# Mutating a minibinder against a Pedobacter response regulator

The target is a response regulator from Pedobacter, possibly a single domain of it.

Target sequence: MKPKIFILEDDESIRDLYPYILGEENYDMSTFSCAKDFKKKIREIPQMYILDVMLPDGNGLDIYKELQENPATANVPVLIMSAHEDPVYVRKQFPGVSFLAKPFDIVNLIDSVAKNIRLAGA

Starting binder sequence: MPREILAYLREHQSEAVRGLSEAERRRLYSEMNALLIALFAYLRSDPSERPRARRRLRRQFDRARRRLGPRNPGFDRFLRRLEEIVRAYD

Here is the predicted structure of the unmutated complex.
């Protein structure tokens, strides 16, 4: 059974690229273009979240906080993706969170997802 | 993504970025993101869209070489080799 990953990314081109980069043979990926659509699936618990910070209807860091506050999702690994957030600021607010700047290094993305999925299985 | 392209990226991107400043590395990642978007569009294209998608892909390779290649010979070699691999899928 392939690990399930929920990906919240509003840019259609990048959203379509994730399955191509990460490989559908490796992961069962669900992509969402806005916070509203993501929250419709909140009761499904994946093995990992990838959250863009800038969303048309919200902020991915607020969603991350909600996930941390819910015992069902609090231990699910999260990768935060951002073009403009200071990594130091994000890590200060959310110690231990994985963060990747946009534009992203594809190798770092692949490796970060693999690492987080391994941690989820631990 | 074709396995050969991913393997090439994983094996050779570290060398291509060696010695780049943070700003140069950020520009490289931006060009690679745009290039992969164009490549994905090309690989998915139906026959009616393929000529336009191929032109867009060539423009992305040309742009990346122009913006980063003259000052970064390792990246220029990386791009030329990547383009050869991609051409094998034509």
């Amino acid at each position: 059974m392939k690990p399930k990953i929920f990906i919240l990314e509003d840019d259609e081109s990048i959203r379509d690229l994730y399955p191509y980069i990460l490989g559908e043979e490796n992961y069962d990926m669900s992509t969402f273009s806005c916070a509203k659509d993501f929250k419709k699936k909140i009761r499904e618990i994946p093995q990992m979240y990838i959250l863009d910070v800038m969303l048309p209807d919200g902020n991915g860091l607020d969603i991350y906080k909600e996930l941390q506050e819910n015992p069902a999702t609090a231990n699910v690994p999260v990768l935060i993706m951002s073009a403009h957030e200071d990594p130091v600021y994000v890590r200060k607010q959310f110690p231990g969170v994985s963060f990747l700047a946009k534009p992203f290094d594809i190798v770092n993305l692949i490796d970060s997802v693999a690492k987080n999925i391994r941690l989820a299985g631990a | 993504m074709p396995r050969e392209i991913l393997a090439y990226l994983r094996e050779h991107q570290s060398e291509a970025v060696r010695g780049l400043s943070e700003a140069e590395r950020r520009r490289l990642y931006s060009e690679m993101n745009a290039l992969l978007i164009a490549l994905f569009a090309y690989l998915r294209s139906d026959p009616s869209e393929r000529p336009r998608a191929r032109r867009r892909l060539r423009r992305q390779f040309d742009r990346a070489r122009r913006r980063l290649g003259p000052r970064n010979p390792g990246f220029d070699r990386f791009l030329r080799r990547l383009e050869e691999i991609v051409r094998a899928y034509d």

All structures and binding outcomes here are computed predictions, not measurements.

## 1. N33A

What does N33A, in the binder's helix 2, do to the starting design?

Result: The design is expected to bind about as well as the start, which remains the incumbent, or best design so far. N33 hydrogen-bonds to the backbone of target F104 and packs against that residue. With alanine the binder shifts, and A33 meets target S13 and L17. New hydrogen bonds, from binder Q13 to the F104 backbone and from binder S30 to target D11, may offset the losses.

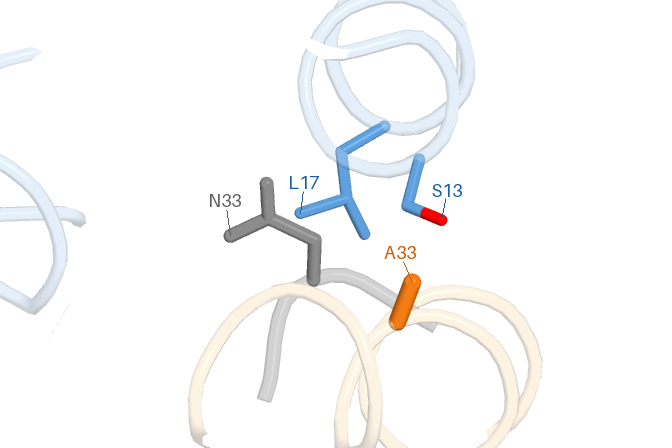
N33A near target S13 and L17, with the old binder laid onto the new pose, the old side chain gray, the new one orange and target residues blue. Only one of the repeated predictions is pictured each time, with dashes for its possible hydrogen bonds; the text counts only contacts that most of the models share.

## 2. Y29H

How does the binder respond to Y29H in helix 2?

Result: This is expected to be a much weaker binder. Y29 lies against the target loop of P103, F104 and D105 and hydrogen-bonds to D105. With histidine, no reliable binding arrangement emerges, perhaps because the smaller, more polar ring covers the loop poorly.

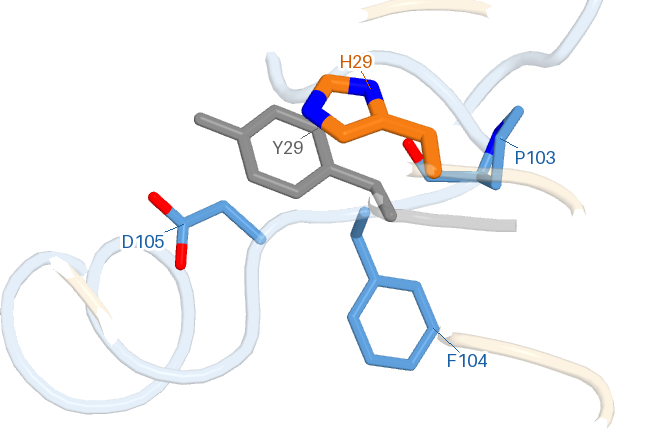
Y29H overlaid on the earlier pose, with target P103, F104 and D105.

## 3. L6M+I37L

What happens when L6M in helix 1 joins I37L in helix 2?

Result: A much weaker binder is expected. In the incumbent, L6 grazes target Y20, I21 and I110, while I37 rests on target S13. Both mutations preserve hydrophobic character, yet the design cannot be placed with confidence. Side-chain shape may matter, though neither change is tested alone.

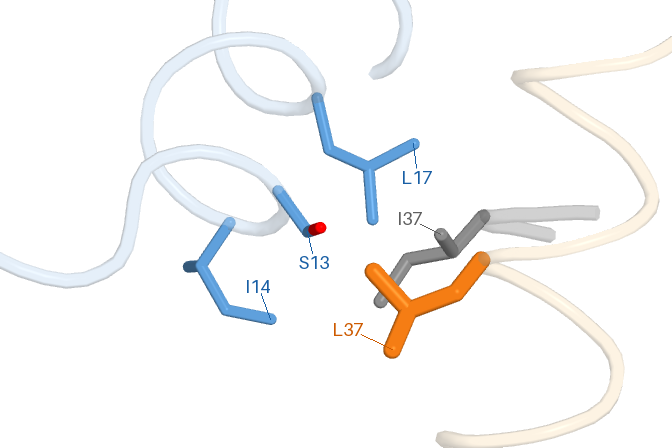
I37L overlaid on the earlier pose, with target S13, I14 and L17.

## 4. R10Y+F40P

How do R10Y in helix 1 and F40P in helix 2 fare together?

Result: The pair is expected to make a weaker binder. Position 10 trades its salt bridge with target D111 for a hydrogen bond and packing against target V107 and I110. Position 40 keeps target Y20 but loses target D16. The lost charge pair could be responsible, as could proline's tendency to disrupt helices.

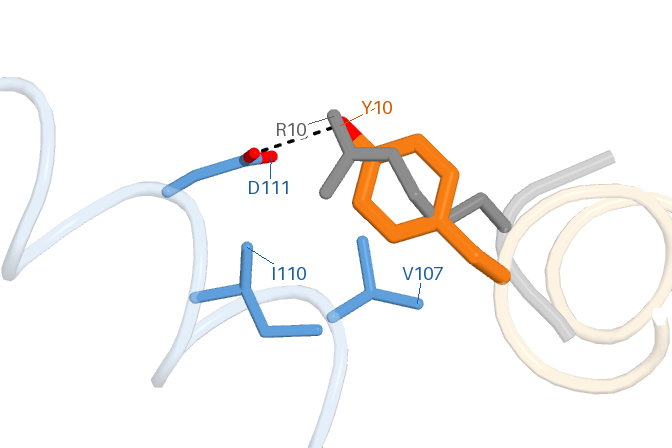
R10Y beside target V107, I110 and D111.

## 5. Y29K+N33E+L43W

What follows from Y29K+N33E+L43W, all in helix 2?

Result: The design is expected to be a far weaker binder, and its position on the target is uncertain. Y29 and N33, which both hydrogen-bond to the target loop, become charged, a plausibly poor match for the nonpolar P103 and F104 there. Binder L43 has no consistent contact to lose, but tryptophan's bulk could also contribute.

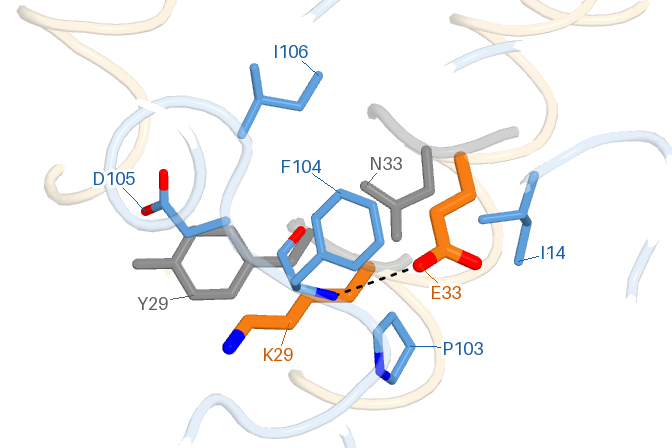
N33E and Y29K with target I14, P103, F104, D105 and I106.

## 6. M1F+N33S

What is the effect of M1F at the binder's N-terminus with N33S in helix 2?

Result: Expected binding is much weaker. In the incumbent, M1 brushes target Y20 and N33 bonds to the backbone of target F104; the mutant has no dependable pose. Because alanine is tolerated at 33, losing asparagine is an incomplete explanation.

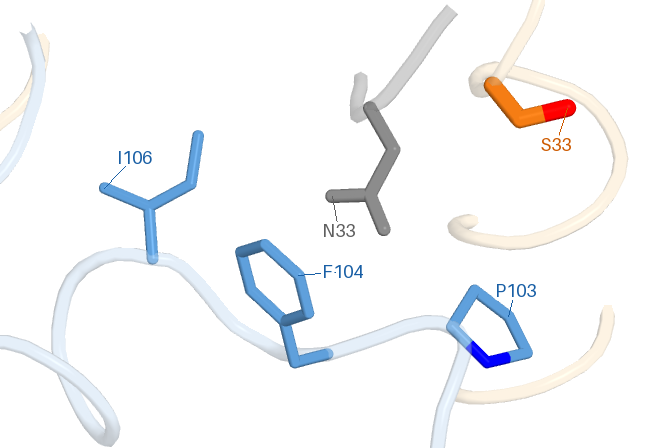
N33S overlaid on the earlier pose, with target P103, F104 and I106.

## 7. L9Q

How does L9Q in helix 1 compare with the incumbent?

Result: It is expected to be a weaker binder. L9 lightly touches target I106 and V107, whereas Q9 grazes only I106. A polar amide probably suits this hydrophobic patch less well, and a new salt bridge from binder R3 to target E25 does not make up the difference.

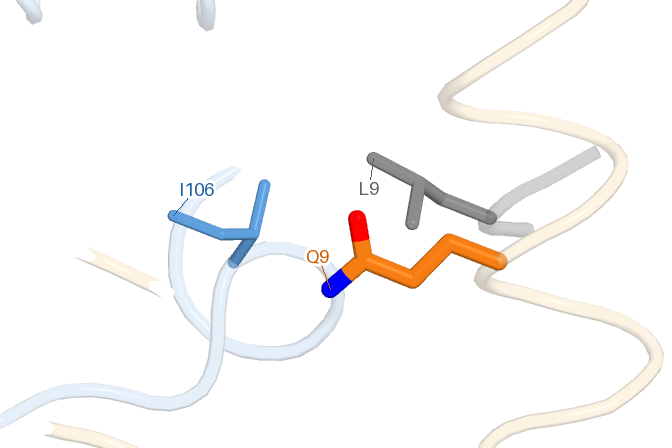
L9Q beside target I106.

## 8. F40M

What does F40M in helix 2 change?

Result: The design is expected to be a stronger binder and becomes the incumbent. M40 keeps phenylalanine's contacts with target D16 and Y20 and adds target L17. A flexible, nonpolar chain may follow this helical surface better than a rigid ring. Binder N33 stops packing against target F104 but retains its hydrogen bond.

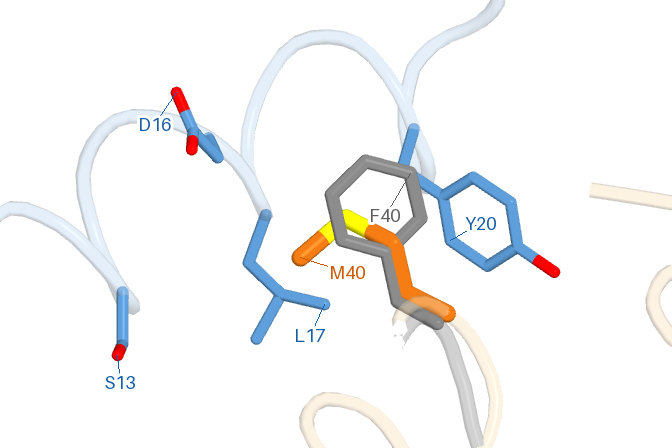
F40M with target S13, D16, L17 and Y20.

## 9. N33M

With M40 in place, what does N33M do in helix 2?

Result: A far weaker binder is expected, with no convincing placement on the target. Methionine cannot replace asparagine's hydrogen bond to the backbone of target F104. Alanine also lacks that bond, so methionine's extra length may prevent the kind of adjustment seen in design 1.

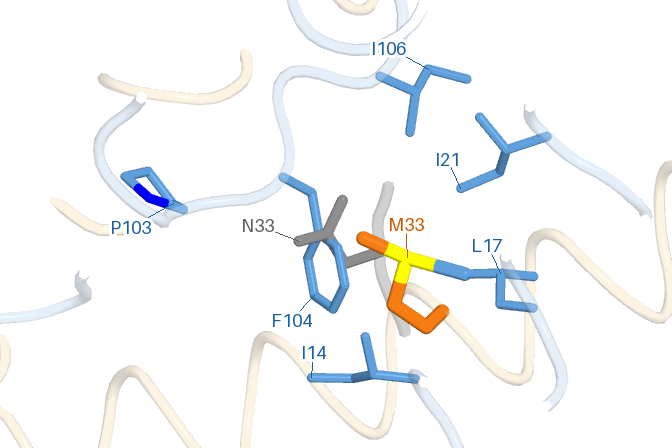
N33M among target I14, L17, I21, P103, F104 and I106.

## 10. L9D

How does the incumbent take L9D in helix 1?

Result: The mutant is expected to be a much weaker binder. L9 now packs against target I106, and with aspartate no well-defined complex is predicted. Together with L9Q, this suggests that the position favors a hydrophobic side chain and that a charge is costly to bury here.

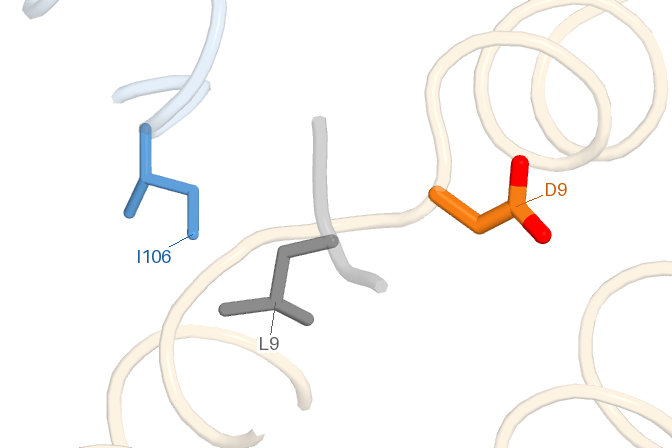
L9D overlaid on the earlier pose, with target I106.

## 11. R10Q+M40Y+L43S

What comes of R10Q in helix 1 with M40Y+L43S in helix 2?

Result: Binding is expected to be far weaker, and the pose is unresolved. R10Q removes the charge that pairs with target D111, from a residue that also contacts target I110. M40Y puts a ring where methionine meets target D16, L17 and Y20, and L43S shortens a residue that skims that same Y20. Their separate effects are unknown.

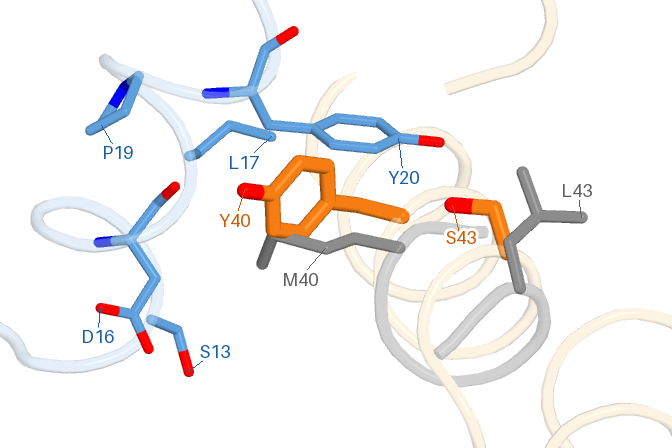
M40Y and L43S overlaid on the earlier pose, with target S13, D16, L17, P19 and Y20.

## 12. N33V+I37N+M40Q

What happens with N33V+I37N+M40Q, along one face of helix 2?

Result: This design is expected to be a much weaker binder and has no trustworthy pose. Valine's side chain cannot hydrogen-bond to target F104. I37, which packs against target S13 and L17, becomes polar, as does M40, plausibly leaving that L17 without its nonpolar partners.

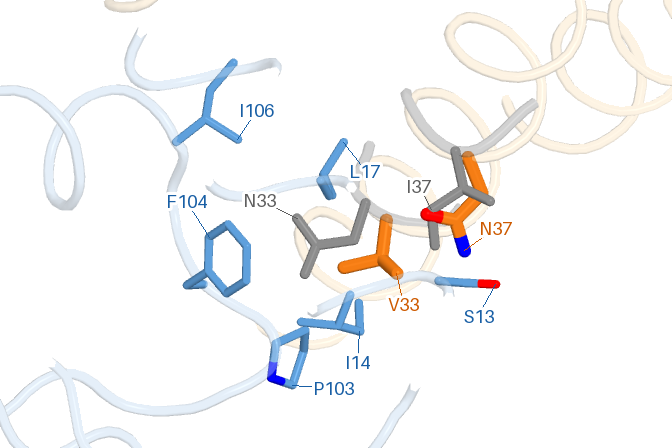
N33V and I37N overlaid on the earlier pose, with target S13, I14, L17, P103, F104 and I106.

## 13. R10V+Y29F+L36K

How does R10V in helix 1 combine with Y29F+L36K in helix 2?

Result: The combination is expected to be a far weaker binder, with no reliable fit to the target. It removes the charge that pairs with target D111 and the hydroxyl available to target D105, and puts lysine where leucine meets the hydrophobic target I106. Any of these could contribute.

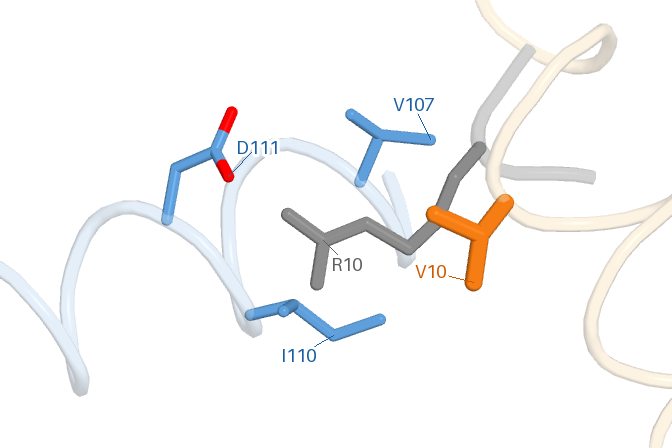
R10V overlaid on the earlier pose, with target V107, I110 and D111.

## 14. L6M+A41Q

What do L6M in helix 1 and A41Q in helix 2 do together?

Result: A stronger binder is expected, and both mutations enter the incumbent. M6 packs against target I21, which leucine only grazes, and Q41 brushes target S13, where alanine has no lasting contact. Binder L36 also gains packing with target L17, and binder L43 and R44 with target Y20. Broader packing may explain the gain, but neither mutation can be credited alone. In hindsight, I37L looks the likelier problem in design 3.

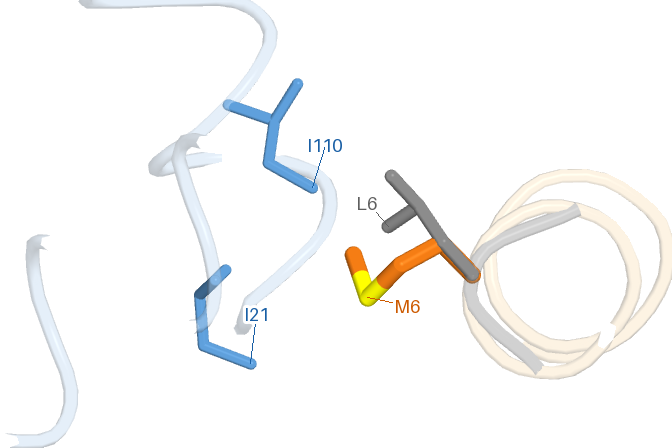
L6M beside target I21 and I110.

## 15. Q13S+L28I+S30A

What is the effect of Q13S in helix 1 with L28I+S30A in helix 2?

Result: The design is expected to be a stronger binder and replaces the incumbent. Binder Q13 hydrogen-bonds to target D105 and packs against target V107, while serine hardly reaches either. Position 28 stays off the interface, and A30 contacts target P103 as S30 does. Binder Y29 also loses its hydrogen bond to D105, so the contacts do not explain the improvement.

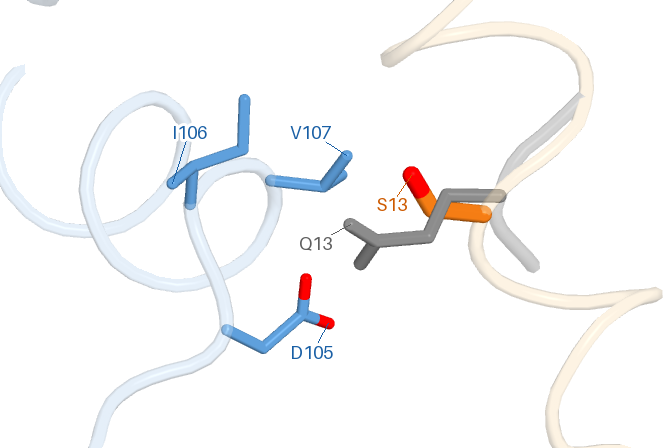
Q13S near target D105, I106 and V107.

## 16. M1L+Y29R+M40F

How does N-terminal M1L fare alongside Y29R+M40F in helix 2?

Result: Together they are expected to give a much weaker binder. L1 preserves the packing and backbone hydrogen bond with target Y20. R29 keeps tyrosine's loop contacts and adds a hydrogen bond to the backbone of target P103, while F40 loses target L17. Elsewhere, binder P2 and M6 gain packing with target Y20 and I110, respectively, and binder L9 and R44 lose it with target I106 and Y20. Reversing F40M probably contributes but may not account for the whole drop.

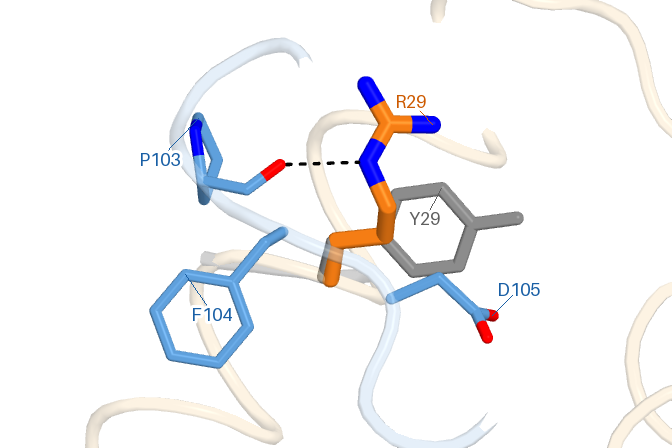
Y29R with target P103, F104 and D105.

## 17. N33H+M40F+R44D

What follows from N33H+M40F+R44D in helix 2?

Result: A much weaker binder is expected. H33 keeps the backbone hydrogen bond and packs against target I14, L17, P103 and F104. F40 exchanges target D16 for I21, and D44 adds a hydrogen bond to target Y20. Binder M6 gains target I110, but binder M1 and L36 lose their packing with target Y20 and L17, respectively. Crowding at 33, the ring at 40 or a negative charge near target D16 could outweigh the new contacts.

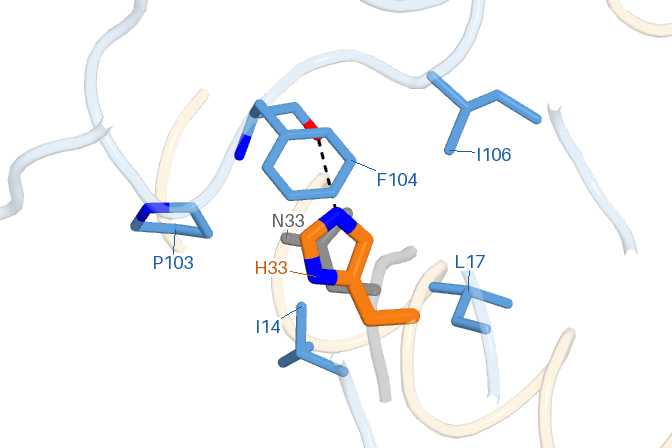
N33H among target I14, L17, P103, F104 and I106.

## The final design

Design 15 is the best overall, carrying L6M+Q13S+L28I+S30A+F40M+A41Q. It is expected to be a much stronger binder than the start, and its interface is predicted with confidence.

Final binder sequence: MPREIMAYLREHSSEAVRGLSEAERRRIYAEMNALLIALMQYLRSDPSERPRARRRLRRQFDRARRRLGPRNPGFDRFLRRLEEIVRAYD

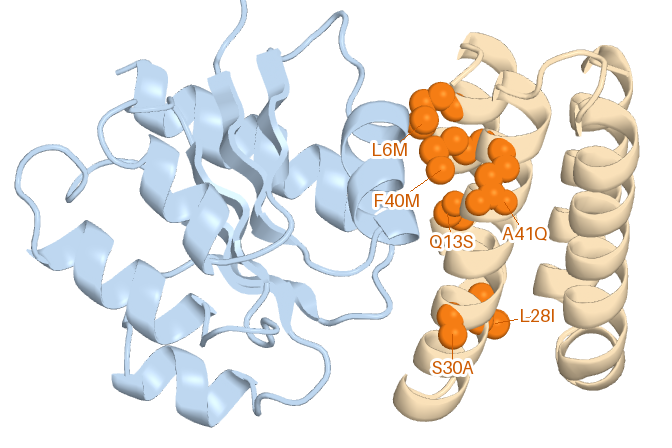
The final complex, with the target pale blue, the binder pale orange and side chains that differ from the start as orange spheres.

## What this target wants from a binder

The predictions favor a nonpolar face on helix 2. Binder L36 spans target L17 and I106, I37 covers target S13 and L17, and M40 reaches target D16, L17 and Y20. Methionine in place of phenylalanine at 40 is the only gain traced to a single mutation. Binder M1 and R44 also pack against target Y20, with M1 adding a backbone hydrogen bond.

At the target's P103–D105 loop, the predictions favor tyrosine at binder position 29, apparently for its broad packing, since the final design does without its hydrogen bond. Binder R26 and A30 rest against target P103. Position 33 suits a compact asparagine bonded to the backbone of target F104, although the starting design tolerates alanine.

On helix 1, they favor hydrophobic L9 against target I106 and positively charged R10 opposite target D111. Every replacement of R10 fares worse, though always alongside other mutations.

The clearest things to avoid are polar or acidic residues at binder position 9, histidine at 29 and methionine at 33. Combined mutations argue more tentatively against other bulky residues at 33 and polar ones at 36, 37 and 40. Added hydrogen bonds alone are a poor guide to predicted binding.